# Mutating a minibinder against a MarR family regulator

The target is a MarR family transcriptional regulator from Pygmaiobacter massiliensis.

Target sequence: MTKQQQLNAFLVRVFNDILRLEEQSLAHGPYKNLSVSEMHLLEAASRSEEPLTMTALARMLSISAGTLTVAVKALEQKGYLTRQKSEEDKRKVLVVLSDTAAGACEAHRRFHARMVEGVAGVLSEEELGTLVQALDALHGFFKSL

Starting binder, 75 residues: GPTFVEALERFRRRLQAVPEPSLQALYDLAIDFAGDLVDGSEDDQRKLIAFLPVLKEAASDSGKLPAFRRVIDAN

Computed backbone of the complex, before any changes:
Amino acid sequence: MTKQQQLNAFLVRVFNDILRLEEQSLAHGPYKNLSVSEMHLLEAASRSEEPLTMTALARMLSISAGTLTVAVKALEQKGYLTRQKSEEDKRKVLVVLSDTAAGACEAHRRFHARMVEGVAGVLSEEELGTLVQALDALHGFFKSL
Amino acid sequence: GPTFVEALERFRRRLQAVPEPSLQALYDLAIDFAGDLVDGSEDDQRKLIAFLPVLKEAASDSGKLPAFRRVIDAN
């Protein structure tokens, strides 16, 4: 295996391990009826200050309109969001997160913060500050996609 | 090799300088960052594990995690 292949395999393994921890966190918390993919959908939608259209959300998640419709319908039935027609353009359907969804997103952000803090025990204040700057840069980079 | 701070600052500067942002470019930079740390101290290598949850969170928050995972799998 080349050095790049070893690094890639390590990246894949860590991402899968984090996914398992997310599943455990959801299973042991108050939002047991959410899958990790549903949680990521809510989290992505929560980053927009204004409600996203179904079309915009599907684009953001890089999934088909049909796949998004199934997920959104399930989340609506569970009380995490509602679908509302846009007043500006009746052809557009907005995805509006509920207070329950806001609570789920906050809990998920706390889970990730605790995971980073658990690792940050080996980081100096300077190292942690640099890591936070990298996080900010990553958020900006993803917005530019 | 570079320290964790030096490697991470290099990653941040290069990320901000990508002329045409893409998930492949992000992957390439993440691998370069990991490569920088692998050549460092055992302590710096352990700190790579602190970076990866941050990368995953940013991808998830943007809704791009499945697409980014496909890029990882393709390489």

All structures and binding outcomes here are computed predictions, and none has been measured.

## Trial 1: Position 12

What's the verdict on isoleucine in place of the binder's Arg12?

Neutral: predicted binding is about that of the parent, meaning the best design so far. Arg12, in the first helix, lies against the target's Gln133 and Ala137. Isoleucine keeps Gln133 and trades Ala137 for Ala134, suggesting that nonpolar contact serves here without the charge. The starting design remains the parent.

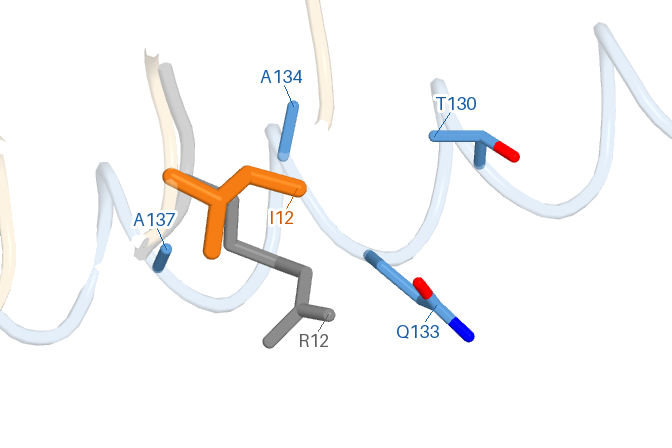
Isoleucine (orange) in place of the binder's Arg12 (gray), with the target's Gln133, Ala134 and Ala137 in blue. Here and below, any dashes link polar atoms that lie close in one sampled model; the text goes by what most predictions agree on, which may be fewer bonds.

## Trial 2: Positions 4 and 58

Are glutamate in place of the binder's Phe4 and serine in place of Ala58 likely to hurt the interaction?

Yes, they are predicted to hurt it badly. In the parent, Phe4 in the first helix touches the target's Leu123 and Glu127, while Ala58 in the third meets Leu138 and Phe142. The variant cannot be placed reliably, so its contacts are unknown. Glutamate might repel the target's Glu127, and serine might bury a hydroxyl among nonpolar groups. Neither can be blamed alone, and both are dropped.

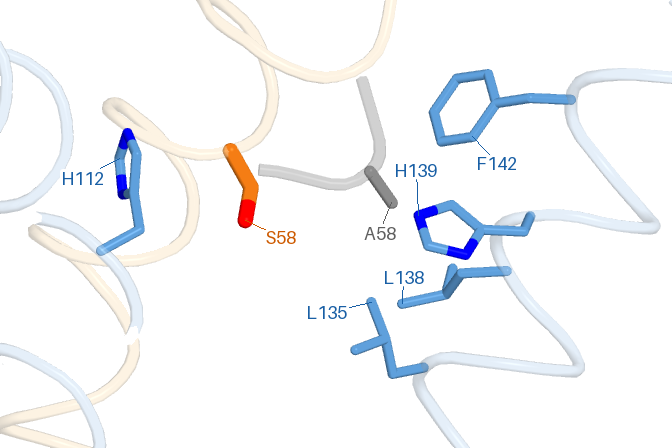
Serine in place of the binder's Ala58, overlaid on the parent's pose near the target's Leu135, Leu138 and Phe142.

## Trial 3: Position 60

How does glycine in place of the binder's Ser60 rate: helpful, harmful or neutral?

Neutral, by prediction. Ser60, in the third helix, hydrogen bonds to the target's Glu43, whereas glycine only grazes Arg47. That bond seems to be worth little, perhaps because water offers an equally good partner. The parent keeps its serine.

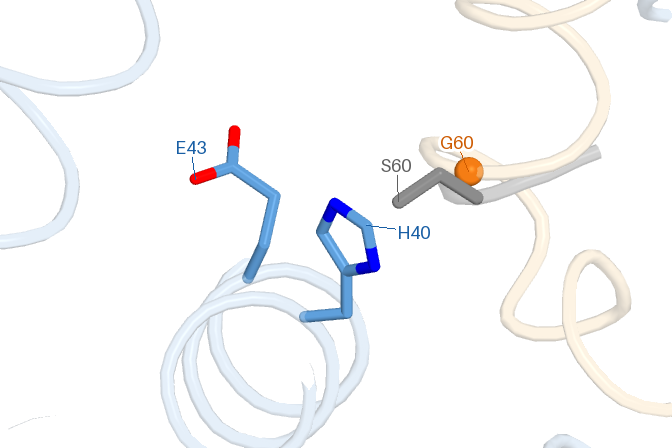
Glycine in place of the binder's Ser60, with the target's His40 and Glu43.

## Trial 4: Position 65

Does histidine in place of the binder's Leu65 weaken or strengthen binding?

It greatly weakens predicted binding. Leu65 reaches from the fourth helix to the target's Phe15 and His40. No dependable arrangement of the complex emerges with histidine, but a rigid, polar ring is plausibly a poor substitute for leucine against Phe15. Leucine stays.

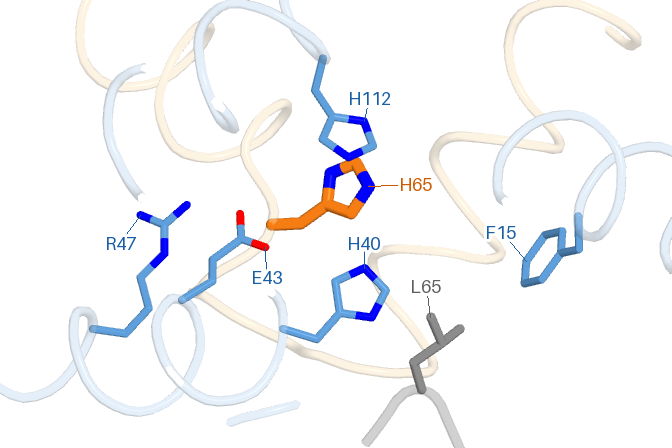
Histidine in place of the binder's Leu65, overlaid on the parent's pose near the target's Phe15 and His40.

## Trial 5: Positions 8, 22 and 35

What's the verdict on isoleucine in place of the binder's Leu8, valine in place of Ser22 and tyrosine in place of Gly35?

Very unfavourable, with much weaker predicted binding. Leu8, in the first helix, nestles against the target's Thr130, Leu131 and Ala134. Ser22, in a loop, skims the target's Phe141 and Leu145, and Gly35, in the second helix, skims Lys3 and Leu7.

The variant's position on the target is uncertain. Tyrosine may need room that glycine leaves for the target, or isoleucine's branching may spoil a close fit. The trial cannot separate the causes, and the mutations are discarded.

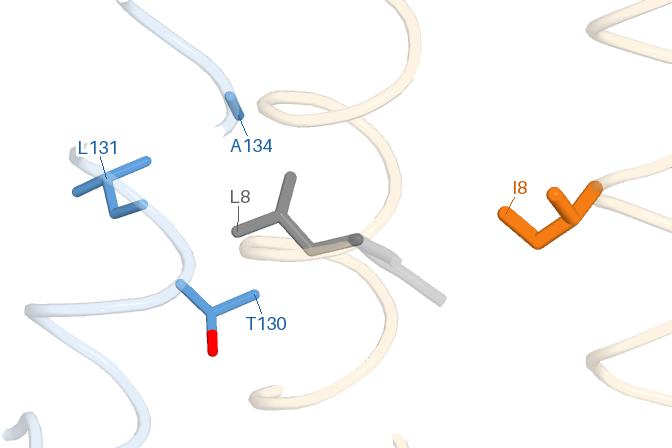
Isoleucine in place of the binder's Leu8, overlaid on the parent's pose beside the target's Thr130, Leu131 and Ala134.

## Trial 6: Position 61

Is glutamate in place of the binder's Asp61 likely to hurt the interaction?

No, it is predicted to help a great deal. Asp61, in the third helix, forms a salt bridge with the target's Arg47 and a hydrogen bond to His139, close to the like-charged Glu43. Glutamate preserves all this and also touches Glu43. Elsewhere, the binder's Arg12 and Ile49 gain the target's Ala134 and Val119 respectively, while its Phe4 loses Leu123.

These shifts hardly explain so large a gain. The extra methylene may let the carboxylate reach its partners with less strain. This variant becomes the parent.

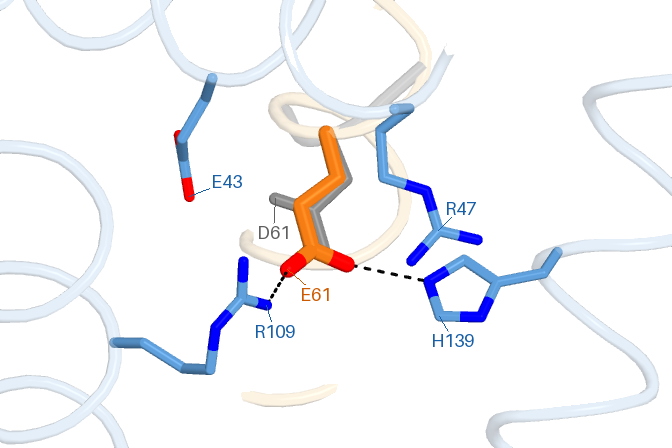
Glutamate in place of the binder's Asp61, with the target's Glu43, Arg47 and His139.

## Trial 7: Position 56

Does proline in place of the binder's Lys56 help, hurt or do neither?

It hurts predicted binding severely. Lys56 lays its carbon chain against the target's Phe15 and Ile18 and forms a salt bridge with Glu22. Proline retains the nonpolar contacts but loses the bridge. Lacking a backbone amide hydrogen, it may also distort the third helix, which carries much of the interface. The mutation is dropped.

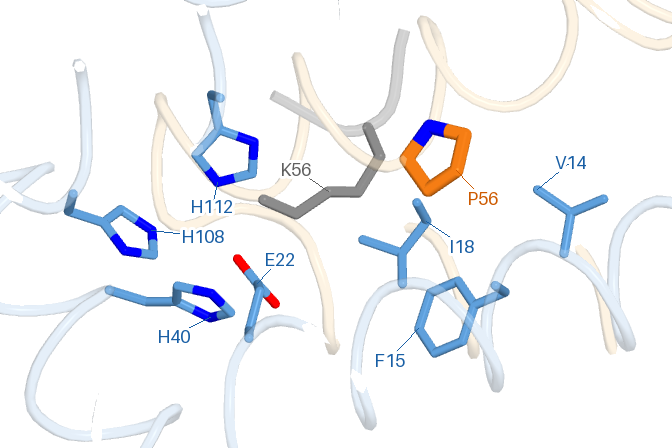
Proline in place of the binder's Lys56, with the target's Phe15, Ile18 and Glu22.

## Trial 8: Position 31

Does leucine in place of the binder's Ile31 weaken or strengthen binding?

It weakens it sharply, according to the prediction. Ile31, in the second helix, touches the target's Leu7, and leucine reaches Gln4 and Leu11 as well. Meanwhile, the binder's Tyr27 lies less closely against the target's Asn8. The contacts do not account for the size of the loss, though isoleucine's shape may seat this helix better. Touching more of the target does not guarantee improvement, and Ile31 stays.

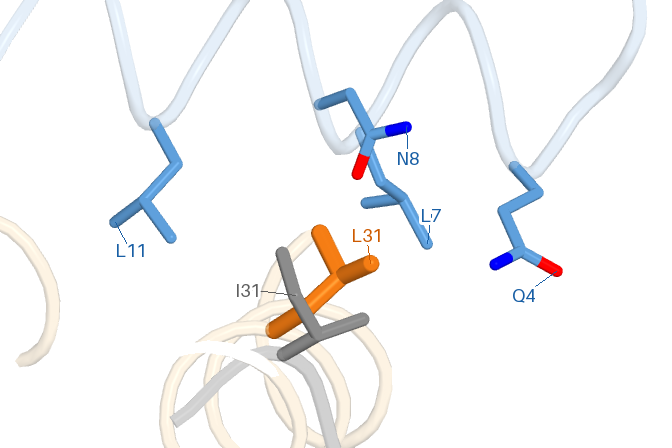
Leucine in place of the binder's Ile31, with the target's Gln4, Leu7, Asn8 and Leu11.

## Trial 9: Positions 31 and 54

What's the verdict on methionine in place of the binder's Ile31 with asparagine in place of Val54?

Strongly unfavourable for predicted binding. Methionine extends beyond the target's Leu7 to Asn8 and Leu11, and the binder's Tyr27 again loses packing against Asn8. Val54, in the third helix, sits among the target's Val116, Leu131 and Leu135, whereas asparagine keeps only Leu135. An amide probably suits this oily pocket poorly, but the previous trial makes position 31 suspect too. Neither mutation is kept.

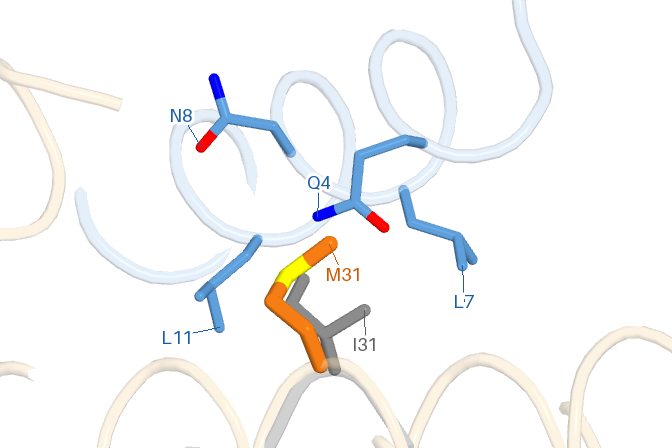
Methionine in place of the binder's Ile31, with the target's Leu7, Asn8 and Leu11.

## Trial 10: Positions 53 and 57

Are valine in place of the binder's Pro53 and isoleucine in place of Glu57 likely to hurt the interaction?

No, together they are predicted to help. Both sit in the third helix. Pro53 touches the target's Ile18, His112 and Met115, with a backbone hydrogen bond to His112, and valine keeps only Met115. Glu57 touches the target's His112 and hydrogen bonds to His108, but lies near the acidic Glu22 and Glu43. Isoleucine gives up that bond and covers His112 and Met115.

Less charge repulsion and a more regular helix could each contribute, so the credit belongs to the pair. Both pass into the new parent.

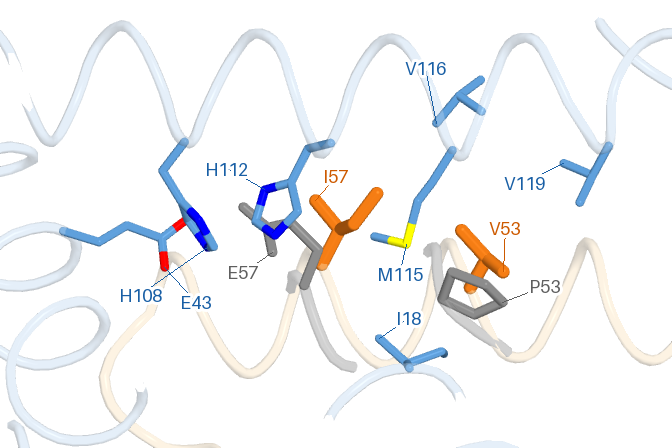
Valine and isoleucine in place of the binder's Pro53 and Glu57, with the target's Ile18, Glu43, His112 and Met115.

## Trial 11: Positions 39 and 45

How do asparagine in place of the binder's Asp39 and phenylalanine in place of Gln45 rate: helpful, harmful or neutral?

The prediction is neutral. Asparagine abandons the salt bridge that Asp39 makes from a loop to the target's Lys3. Gln45, in the third helix, has no lasting target contact, while phenylalanine reaches the target's Phe10. The loss and gain may cancel, or both may be minor. The parent is unchanged.

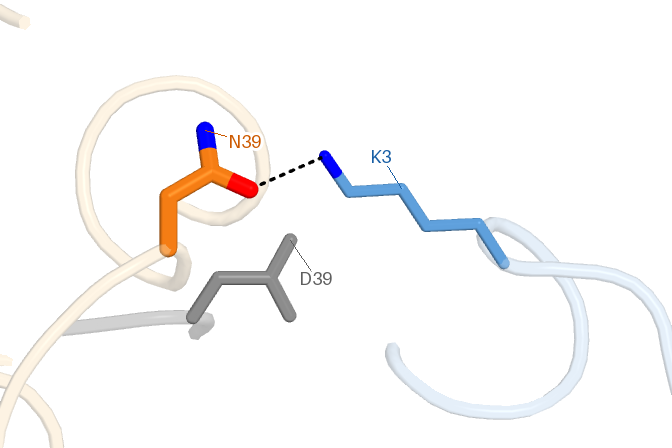
Asparagine in place of the binder's Asp39, with the target's Lys3.

## Trial 12: Positions 33, 56 and 60

Do valine in place of the binder's Phe33, arginine in place of Lys56 and valine in place of Ser60 weaken or strengthen binding?

They strengthen predicted binding. Position 33, in the second helix, makes no consistent target contact with either residue. Arginine keeps lysine's contacts with the target's Phe15 and Ile18 and its salt bridge to Glu22, but loses a hydrogen bond to His112. Val60 exchanges serine's bond to the target's Glu43 for contact with His40 and His112. The binder's Arg12 also gains a hydrogen bond to the target's Gln133.

Covering the histidine rings may be worth more than the serine bond that Trial 3 suggests is dispensable, although no mutation here is tested alone. All three are carried into the new parent.

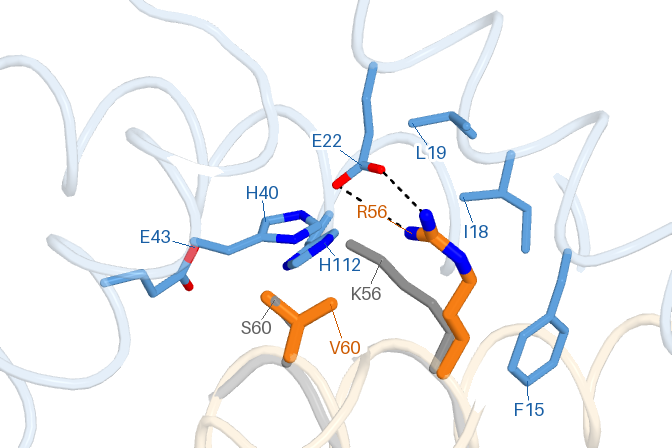
Arginine and valine in place of the binder's Lys56 and Ser60, with the target's Phe15, Ile18, Glu22, His40 and His112.

## Trial 13: Positions 15 and 38

What's the verdict on tyrosine in place of both the binder's Leu15 and its Val38?

Neutral, with predicted binding essentially unchanged. In the first helix, Tyr15 keeps leucine's contacts with the target's Ala137 and Phe141 but loses Leu138. In the second, Val38 touches only the target's Leu7, while tyrosine adds Phe10 and a hydrogen bond to Gln6. Both sites appear to have room for a ring, with no net benefit, so the parent stands.

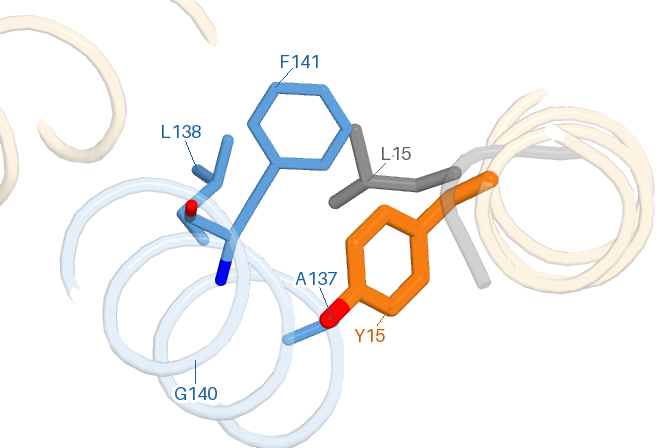
Tyrosine in place of the binder's Leu15, with the target's Ala137, Leu138 and Phe141.

## Trial 14: Positions 4, 50 and 57

Are asparagine in place of the binder's Phe4, tryptophan in place of Ala50 and arginine in place of Ile57 likely to hurt the interaction?

Yes, the prediction is that they hurt it. Asn4 hydrogen bonds to the target's Glu127 but loses Leu123. Ala50, in the third helix, touches the target's Val119, and tryptophan spreads to Val116, Ala120, Leu123 and Leu131. Arg57 forms a salt bridge with the target's Glu43 and keeps His112, but gives up Met115. The binder's Val60 also loses the target's His112.

The new polar bonds may not repay the lost nonpolar contacts, or tryptophan may crowd the interface. The cause stays open, and none is kept.

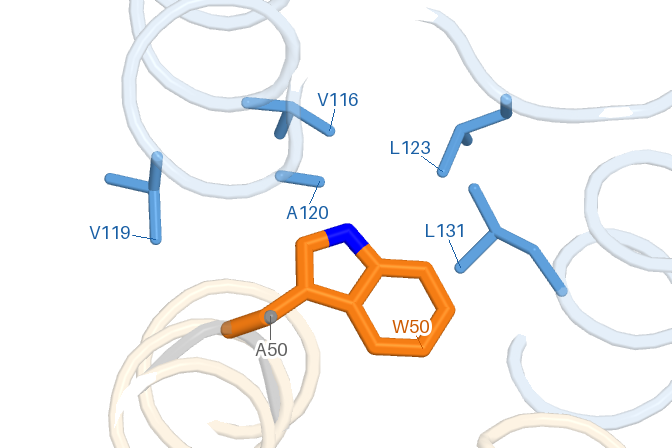
Tryptophan in place of the binder's Ala50, with the target's Val116, Val119, Ala120, Leu123 and Leu131.

## Trial 15: Position 18

Does isoleucine in place of the binder's Val18 help, hurt or do neither?

Neither, as far as the prediction goes. Both side chains rest against the target's Phe141 from the loop after the first helix, and the added carbon finds no new partner. Valine is retained.

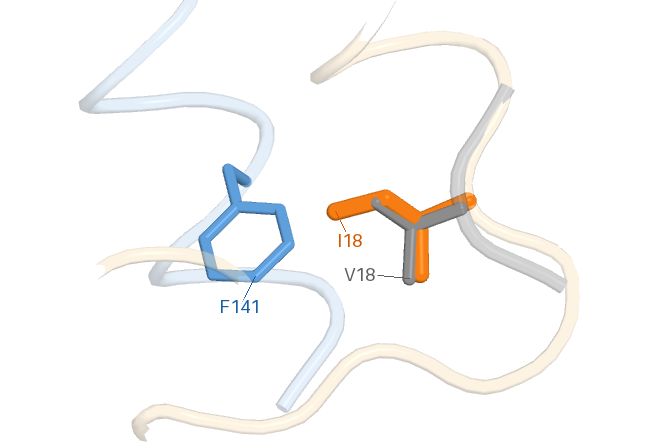
Isoleucine in place of the binder's Val18, with the target's Phe141.

## Trial 16: Positions 4, 38 and 68

Do methionine in place of the binder's Phe4, phenylalanine in place of Val38 and methionine in place of Phe68 weaken or strengthen binding?

Neither; predicted binding holds steady. Met4 keeps the target's Leu123 and Glu127 and adds Leu131. Phe38 reaches past the target's Leu7 to Gln6 and Phe10. In the fourth helix, Met68 loses phenylalanine's contact with the target's Phe15. Gains may offset that loss, and the parent is kept.

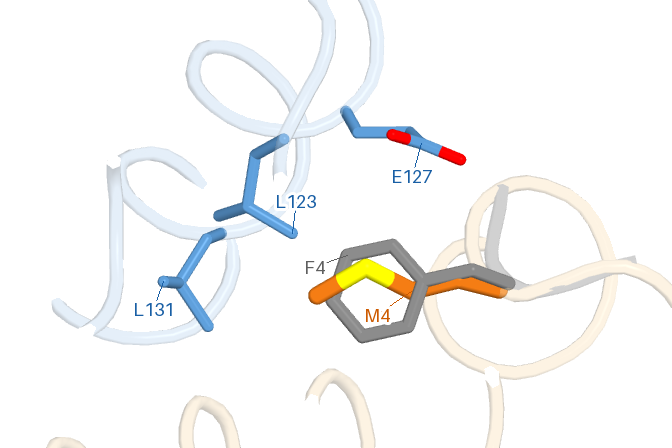
Methionine in place of the binder's Phe4, with the target's Leu123, Glu127 and Leu131.

## What this target wants from a binder

The best design comes from Trial 12 and carries Val33, Val53, Arg56, Ile57, Val60 and Glu61. Its modelled interface is confident, and its predicted binding is far better than the starting design's.

Final sequence: GPTFVEALERFRRRLQAVPEPSLQALYDLAIDVAGDLVDGSEDDQRKLIAFLVVLRIAAVESGKLPAFRRVIDAN

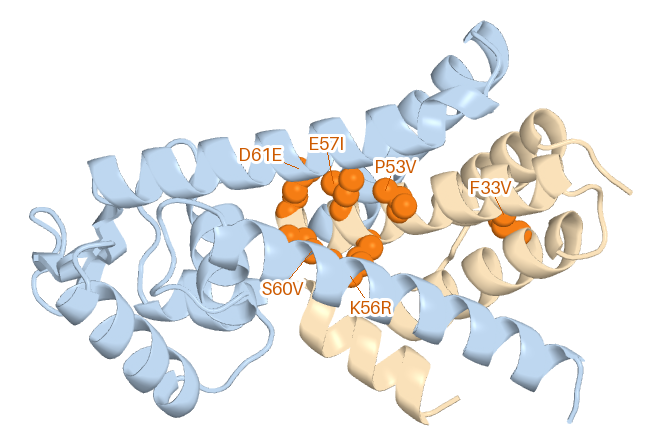
The final complex, with the target pale blue, the binder pale orange and the side chains that differ from the start as orange spheres.

The predictions favor a largely nonpolar interface centred on the binder's third helix. Its Val54 and Ala58 meet the target's Leu131, Leu135, Leu138 and Phe142, while its Val53, Ile57 and Val60 cover the target's His40, His112 and Met115. From the other helices, the predictions favor keeping the binder's Leu65 against the target's Phe15, Ile31 against Leu7, and a hydrophobic residue at position 4 against Leu123.

Charge is favored where it has a partner. Glutamate at binder position 61, facing the target's Arg47 and His139, gives the only gain traced to a single mutation. Position 56 suits a long, basic side chain that crosses the target's Phe15 and Ile18 to reach Glu22. Binder positions 12, 15, 18 and 38 appear more forgiving.

The predictions argue against proline at binder position 56, histidine at 65 and even the conservative leucine at 31. Polar residues at 4, 54 and 58, and bulky ones at 35 and 50, also warrant caution, though they appear only in combinations. Throughout, fit and matching chemistry seem to matter more than how much of the target a side chain touches.